User: The target is the acyl-coenzyme A thioesterase THEM4 from Actinomadura soli.

Target sequence: MPGMPMSKDGPPAFPAGEFTFGPVYEGPPSYAHGGVSALVLDQVLGMAAAATGTPGMTATLELRYRRPTPLRVPLLVEAKASRVEGRKVYAAGTIAAPDGRVTVEATAMFVMPQRFVTSQY

Starting antibody Fv, numbered sequentially along each chain: VH: EVQLQQSGTVLARPGASVKMSCEASGYTYTFANFHWVKQRPGQGLEWIGAIIHYNGEPSYIQKFKGKAKLTAVTSTTSVYMELSSLTNEDSAVYYCTLKVYPSSVDYWGQGTLVTVSA VL: EIVLTQSPVTLSVTPGDSVSLSCRASRDVSYYLHWFQQTSHESPRLLIKYASESVSGIPSRFSGSGSGTDFTLSINSVETEDFGMYFCQQSDDYPWTFGGGTKLEIK

Here is the predicted structure of the unmutated complex.
């Protein structure tokens, strides 16, 4: 898949996803469970990685929880593929609250299974 | 294109209050927050506070709690700052700036000059 | 409050020189640090966002680097229009804060 075009003003913005955690996802009182934030970031980073033309399964996912993620408010998730090495794709992303502060940072590595590479035969 | 228009120059006496406005046009972003910045003549930039467009909640740096009051009109893109108990220390240009996400640029108003003199 | 310390306070250069301006945060702000220019009695303008990301309409001679606590703004081949004030600002946590500024002036 071709990459996003680069402008003279810097790298193109990745598509941003807006979402809201409902109360069922509560971990600490009034805040989202950290595991649910990980689930969202795994999905979105995987989409960014797949957009490079090398779809894969999560091999590593590392998170830094900078602050609690609130429930019942719109959140912004962003993701970007950072490099491709054969069947491996690295990606990074964030979740941000409406006040503009990032609540969770993530990095991940995805691996395209060998079966996808050889199944064309 | 986003444009910020601030209200005009204010001349005030010590002890009075002033209310200034900032109106944004041309923006459609979900995540947009207004910030206010003070600059005295020949001095640097001083963050006063912000108002979160989503819910109208203000946040202030401690120095300006009780001095500044930020409000927003929920049906428009206008925000206001009221400064109370004015002193000569409040004589400055006050900028309104809009932070828009994702990966956004900043938009700055032209500034409102406030002069406090006896 | 997160304190941003800019150095040098003043930097005197000749057009064509390349320079680096420093901003140090009192604690880790990740990459949530931004650079602004103010060249007259006009409003500040954003030069670099998120430590190193370019901004539309800003000349490519401006670049940024760093993360965590130590950040640098670089100007490759200073032009006469670049003289003025430069401020760093962090957006990692409220209250947001500015550095004290670096004045770039003609030698």
């Amino acid at each position: 898949m071709p990459g996003m075009p680069m402008s003279k003003d810097g790298p193109p913005a990745f598509p941003a996803g807006e979402f809201t955690f409902g109360p069922v996802y509560e971990g600490p009182p009034s805040y989202a469970h950290g595991g649910v934030s990980a689930l969202v970031l795994d999905q979105v980073l995987g989409m960014a990685a797949a957009a490079t033309g090398t779809p894969g399964m999560t091999a590593t996912l590392e998170l830094r929880y900078r602050r609690p993620t609130p429930l019942r408010v719109p959140l912004l998730v962003e993701a970007k593929a950072s490099r491709v090495e054969g069947r491996k794709v690295y990606a990074a992303g964030t979740i941000a609250a409406p006040d503009g502060r990032v609540t969770v940072e993530a990095t991940a590595m995805f691996v395209m299974p060998q079966r996808f590479v050889t199944s064309q035969y | 294109e986003v444009q910020l228009q601030q209200s005009g120059t204010v001349l005030a006496r010590p002890g009075a209050s002033v209310k200034m406005s900032c109106e944004a046009s041309g923006y459609t972003y979900t995540f947009a927050n207004f910030h206010w910045v003070k600059q005295r003549p020949g001095q640097g930039l001083e963050w006063i506070g912000a108002i979160i467009h989503y819910n109208g909640e203000p946040s202030y740096i401690q120095k300006f709690k009780g001095k500044a009051k930020l409000t927003a009109v929920t049906s428009t893109t206008s925000v206001y700052m009221e400064l109370s108990s004015l002193t000569n220390e409040d004589s400055a240009v006050y900028y309104c700036t809009l932070k828009v996400y994702p990966s956004s640029v900043d938009y700055w108003g032209q500034g409102t000059l406030v002069t406090v003199s006896a | 409050e997160i304190v941003l310390t800019q150095s040098p306070v003043t930097l005197s250069v000749t057009p064509g020189d390349s320079v680096s301006l420093s901003c140090r945060a009192s604690r880790d702000v990740s990459y949530y640090l931004h650079w602004f220019q103010q060249t007259s009695h006009e409003s500040p303008r954003l030069l670099i966002k998120y430590a190193s990301e370019s901004v539309s309409g800003i000349p490519s001679r401006f670049s940024g680097s760093g993360s965590g606590t130590d950040f640098t703004l670089s100007i490759n081949s200073v032009e006469t229009e670049d003289f003025g004030m430069y401020f760093c600002q962090q957006s990692d946590d409220y209250p947001w804060t500015f550095g004290g500024g670096t004045k770039l002036e003609i030698k």

Every structure and binding outcome here is a computed prediction, with nothing measured.

How does VH N33R + VL Y31I fare?

Advisor: It ranks far lower than the start, with no reliable binding pose predicted. VH N33 hydrogen-bonds to the backbone of target P98, and arginine may be too long to take its place. VL Y31 only grazes target T94 and E105, but neither swap can be blamed separately.

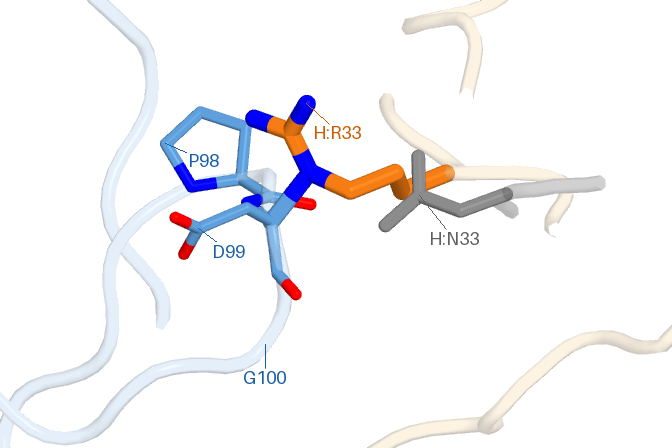
VH N33R beside target P98, D99 and G100, with the old side chain gray, the new one orange and the target blue. Here and below, any dashes link polar atoms that lie close in one sampled model; the text goes by what most predictions agree on, which may be fewer bonds.

User: What about VH Y54I + VH P102V?

Advisor: This variant also ranks far lower and has no dependable pose. VH Y54 lies against target V73, P74 and P98, while VH P102 meets target A16, L76 and E78. Both replacements are hydrophobic, so the loss may concern shape: a flat ring goes, as does proline's restraint on CDR-H3.

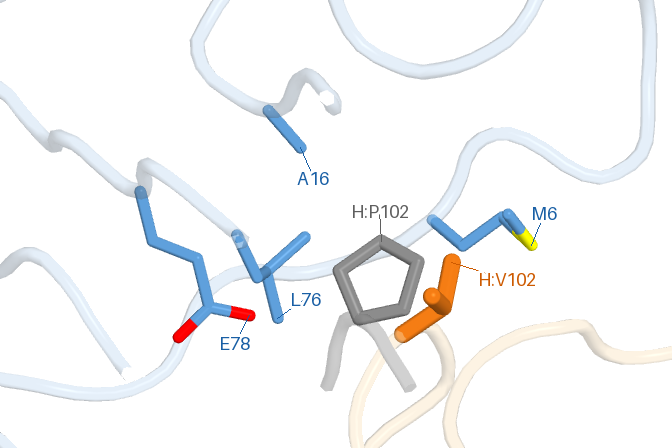
VH P102V with target M6, A16, L76 and E78.

User: And VH F31L + VH P102V?

Advisor: The pair ranks far lower, and its placement is uncertain. VH F31 covers target P74, L75 and L76, a nonpolar patch that leucine may fill less well. VH P102V recurs, however, and could account for both drops.

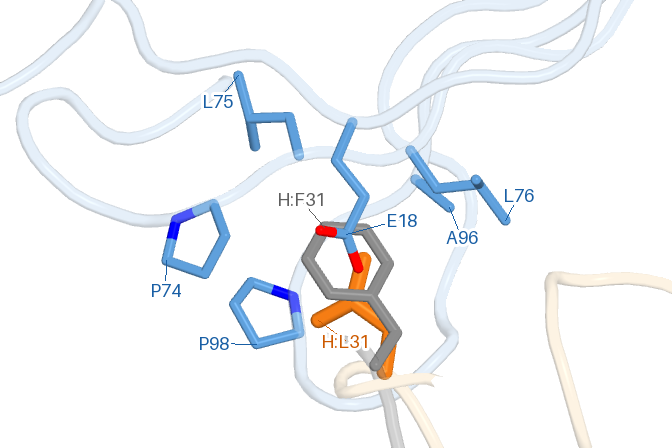
VH F31L with target E18, P74, L75, L76, A96 and P98.

User: What does VH T30D + VL Y94K do?

Advisor: It ranks far lower, without a trustworthy pose. VH T30 rests against target E18, which could repel aspartate. VL Y94 hydrogen-bonds to the backbone of target D99 and lies against D99 and R101, so lysine would bring a positive charge near that arginine. Either mismatch could contribute.

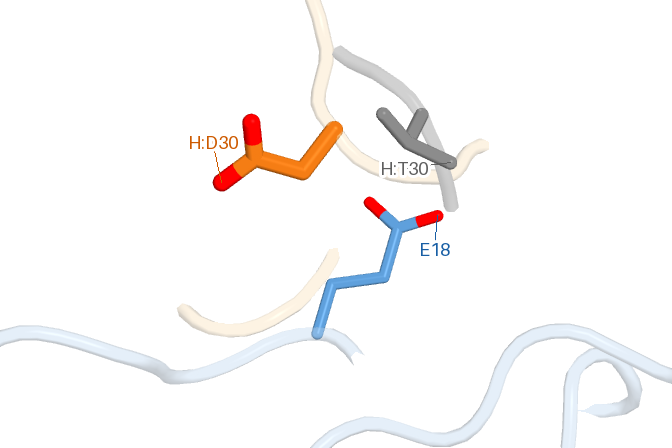
VH T30D near target E18, overlaid on the earlier design's pose.

User: How about VH I52D + VL D92L?

Advisor: Far lower is where it ranks, with no settled pose. VH I52 touches target D99, an unlikely partner for another acid. VL D92 forms salt bridges with target R66 and R67, which leucine cannot make, along with a backbone hydrogen bond to R67.

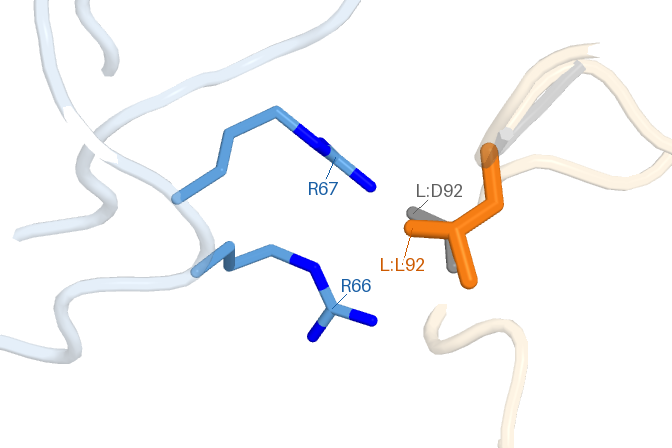
VL D92L near target R66 and R67, overlaid on the earlier design's pose.

User: What happens with VH N33R + VL Y32I?

Advisor: The variant ranks far lower and cannot be placed reliably. VL Y32 leans on target V102 and E105 and hydrogen-bonds to E105, while isoleucine offers neither ring nor hydroxyl. VH N33R again alters the partner of target P98, so the cause stays ambiguous.

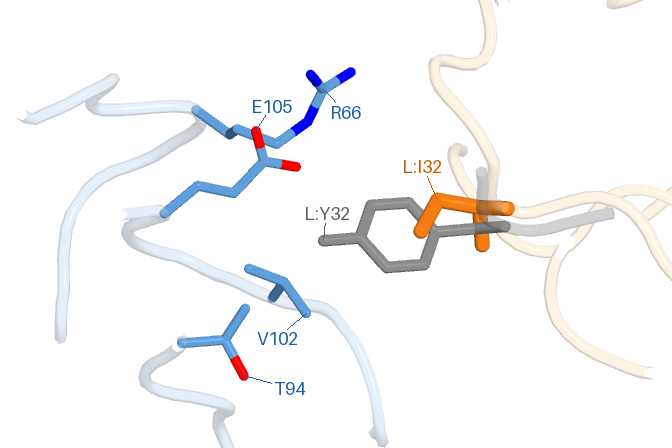
VL Y32I near target R66, T94, V102 and E105, overlaid on the earlier design's pose.

User: And VL V55L + VL D92N?

Advisor: These swaps rank far lower, leaving the pose unresolved. VL V55 has no lasting contact with the target, which makes VL D92N the likelier cause. Asparagine keeps roughly the shape of aspartate but lacks its charge, suggesting that target R66 and R67 call for an acid.

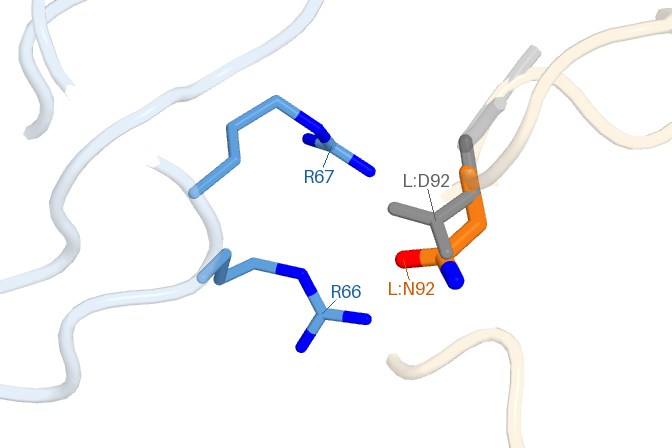
VL D92N near target R66 and R67, overlaid on the earlier design's pose.

User: Where does VL S30P + VL Y94F land?

Advisor: It ranks lower, though a pose is still predicted. VL P30 touches target R66 but gives up serine's hydrogen bond to E105. VL F94 still lies against target D99 and R101 but, lacking a hydroxyl, loses the bond to the D99 backbone.

Salt bridges shift too: VL D28 loses target R64, and target R67 passes from VL D92 to VL D93. The retained packing apparently does not offset these polar changes.

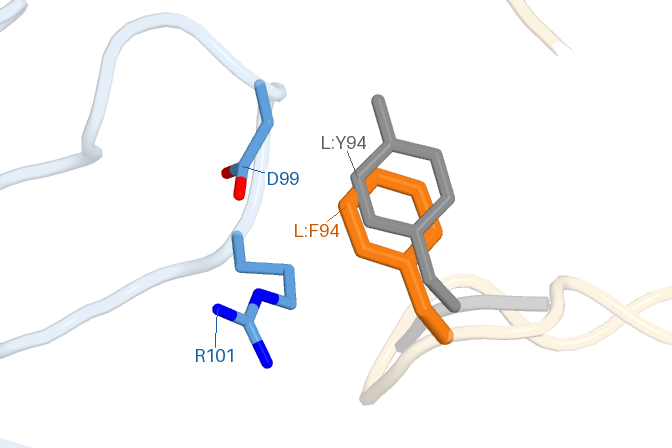
VL Y94F with target D99 and R101.

User: What of VH Y54L + VL V29M?

Advisor: The variant ranks far lower, with no convincing pose. Leucine, like isoleucine earlier, replaces the VH Y54 ring that covers target V73, P74 and P98, and aromatic faces often suit prolines. VL V29 just brushes target R66, though a longer methionine might disturb CDR-L1.

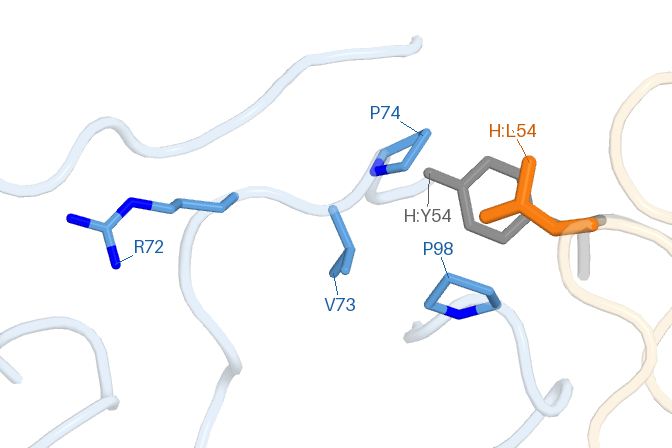
VH Y54L with target R72, V73, P74 and P98.

User: How does VL S30T + VL S56L do?

Advisor: It ranks far lower and yields no reliable pose. VL S30 hydrogen-bonds to target E105, and VL S56 has only marginal contact with target D9. Threonine keeps a hydroxyl, so the contacts do not readily explain a drop this large.

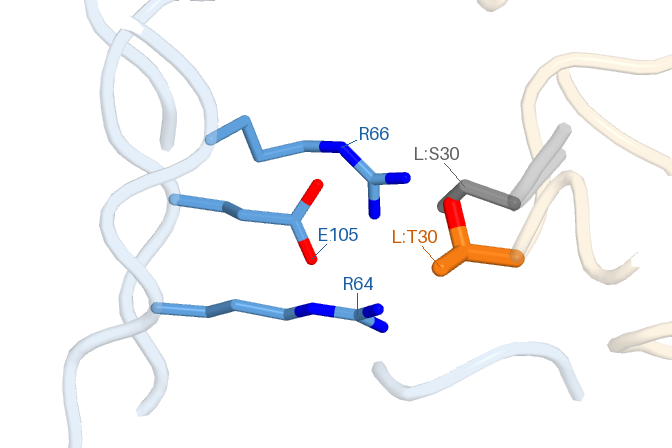
VL S30T with target R64, R66 and E105.

User: And VL Y32W + VL Y94R?

Advisor: This pair ranks far lower, its position on the target undetermined. Tryptophan is bulkier than VL Y32 and lacks the hydroxyl suited to target E105. Arginine in place of VL Y94 might pair with target D99, but it would also approach the like-charged target R101.

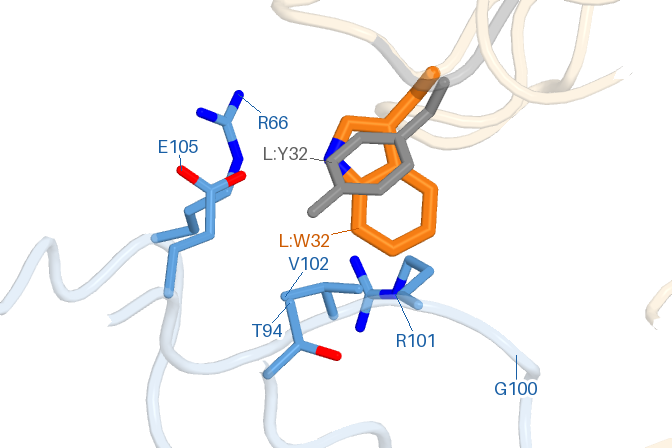
VL Y32W near target R66, T94, G100, R101, V102 and E105, overlaid on the earlier design's pose.

User: What about VH Y54W + VL S56T?

Advisor: It ranks lower, while keeping a pose. VH W54 covers the same target V73, P74 and P98 as tyrosine, and VL T56 loses the faint contact with target D9. These small differences do not explain the decline, though an aromatic ring seems better tolerated at VH 54 than the aliphatic side chains tried.

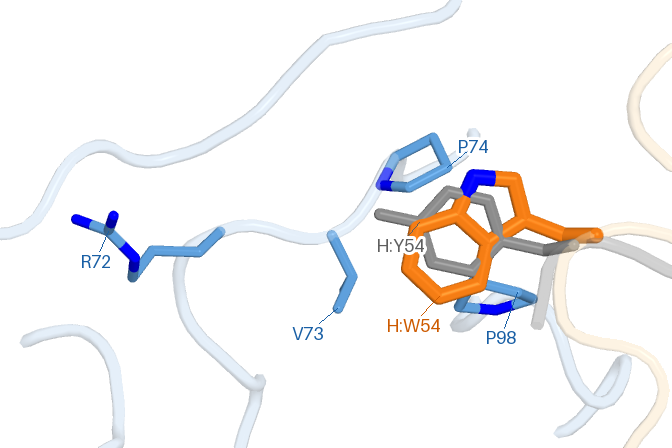
VH Y54W with target R72, V73, P74 and P98.

User: And VH Y54W + VL Y94I?

Advisor: That combination ranks far lower, with no dependable pose. Since VH W54 allows a pose in the previous variant, suspicion falls on VL Y94I. It removes both the ring against target D99 and R101 and the hydroxyl that can reach the D99 backbone.

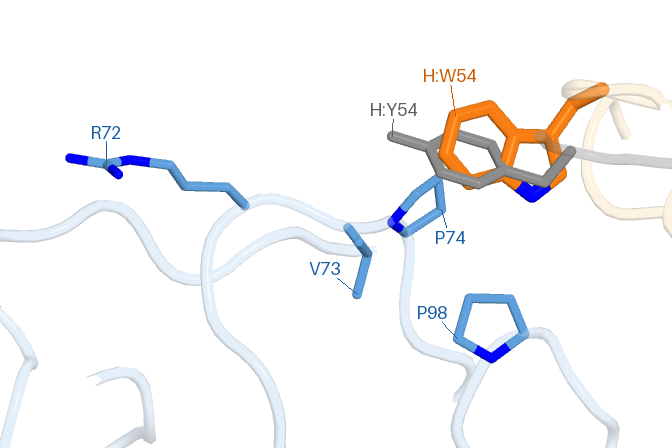
VH Y54W beside target R72, V73, P74 and P98.

User: What comes of VL Y31F + VL D92M?

Advisor: It ranks far lower than the start, which is still the running best, and no pose emerges clearly. VL Y31 is peripheral, skimming target T94 and E105. The stronger suspect is VL D92M, since neutral methionine cannot form salt bridges with target R66 and R67.

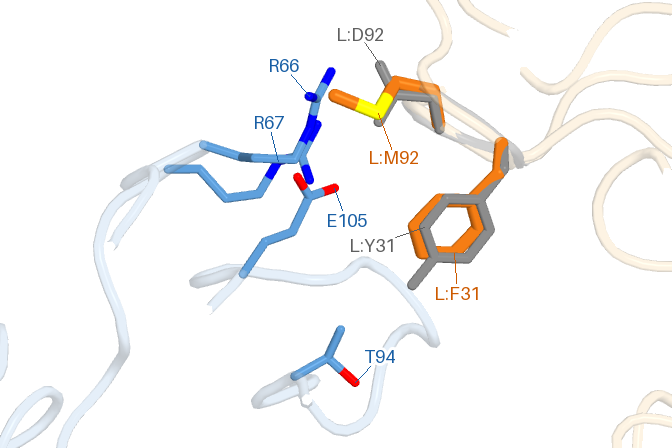
VL D92M + VL Y31F near target R66, R67, T94 and E105, overlaid on the earlier design's pose.

User: How does VH Y101R + VL Y31F fare?

Advisor: It ranks higher and becomes the running best, with both swaps carried forward. VH Y101 simply rests on target G100. Arginine there lies along target L76, forms a salt bridge with E78 and hydrogen-bonds to the G100 backbone, using both its nonpolar stem and its charged tip. VH F31 also gains contact with target A97.

VL F31 makes no lasting contact, so the arginine is the probable source of the gain, although it is not tested alone. The tolerance of VL Y31F also points further toward VL D92M in the previous variant.

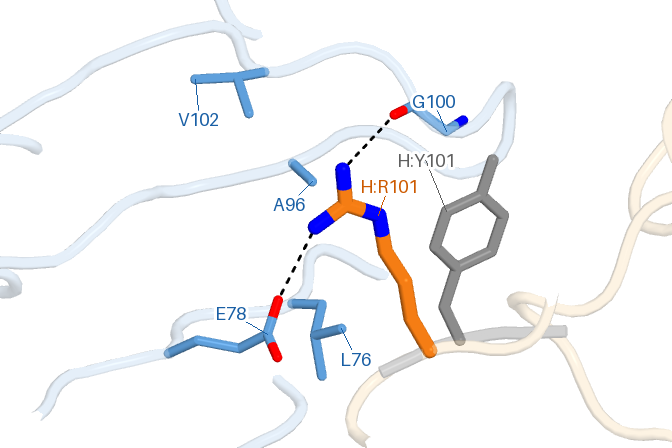
VH Y101R with target L76, E78, A96, G100 and V102.

User: What does VH S103P + VL W96L do?

Advisor: The variant ranks higher than the running best and replaces it, so both swaps stay. Neither position contacts the target steadily before or after, so direct contacts do not explain the gain. Proline might stiffen CDR-H3, and leucine might change how the loops fit together, but both ideas are conjecture.

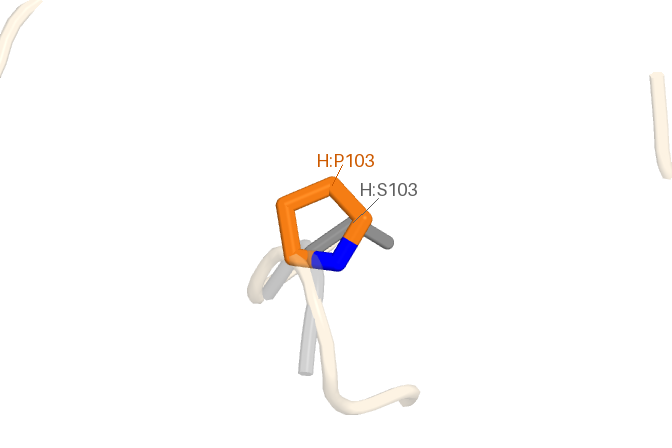
VH S103P, with no target residue close enough to be drawn.

User: And VL F31L + VL D92H?

Advisor: It ranks far lower than the running best, without a reliable pose, and neither swap is kept. VL F31 has no persistent target contact to lose. Histidine at VL 92 removes the negative charge facing target R66 and R67, and every replacement tried there accompanies a large drop.

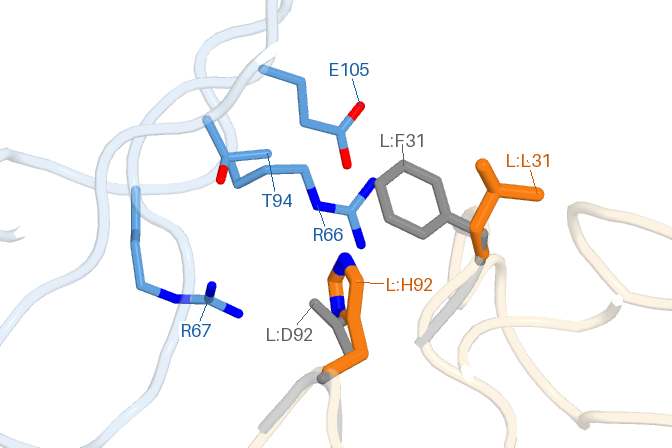
VL D92H + VL F31L near target R66, R67, T94 and E105, overlaid on the earlier design's pose.

User: Which design is best overall?

Advisor: The one carrying VH Y101R + VH S103P + VL Y31F + VL W96L. It ranks far higher than the start, and its interface is predicted with confidence.

Final sequence: VH: EVQLQQSGTVLARPGASVKMSCEASGYTYTFANFHWVKQRPGQGLEWIGAIIHYNGEPSYIQKFKGKAKLTAVTSTTSVYMELSSLTNEDSAVYYCTLKVRPPSVDYWGQGTLVTVSA VL: EIVLTQSPVTLSVTPGDSVSLSCRASRDVSFYLHWFQQTSHESPRLLIKYASESVSGIPSRFSGSGSGTDFTLSINSVETEDFGMYFCQQSDDYPLTFGGGTKLEIK

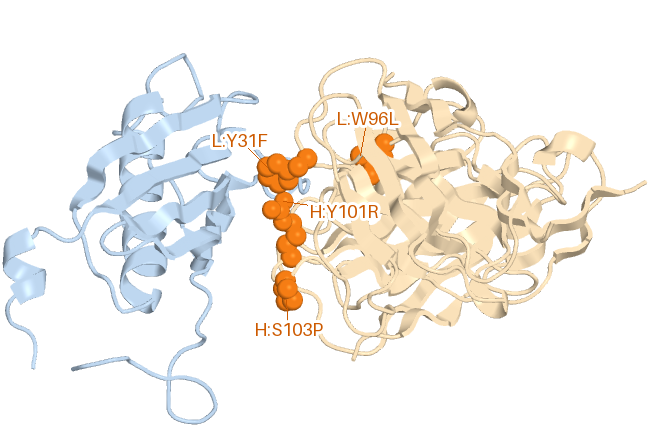
The whole final complex, with the target pale blue, the binder pale orange and side chains that differ from the start as orange spheres.

User: What does this target want from a binder?

Advisor: The predictions favor acids facing its arginines: VL D28 at target R64 and R66, VL D92 at R66 and R67, and VL D93 at R101. Target E78 suits a long, positive side chain, with VH R101 also reaching target L76 and the G100 backbone.

On the nonpolar surface they favor rings: VH F31 over target P74 to L76 and A97 to P98, VH Y54 on V73, P74 and P98, and VH P102 against A16 and L76. Hydrogen bonds come from VL S30 and VL Y32 to target E105, from VH N33 to the target P98 backbone, and from VL Y94 to the target D99 backbone. Away from direct contact, VH P103 and VL L96 are favored as a pair.

Because every variant combines swaps, the warnings are inferences. The predictions argue against removing the charge at VL 92, trading the contacting rings for aliphatic side chains, dropping those hydroxyls, lengthening VH N33, or placing acids beside target E18 and D99.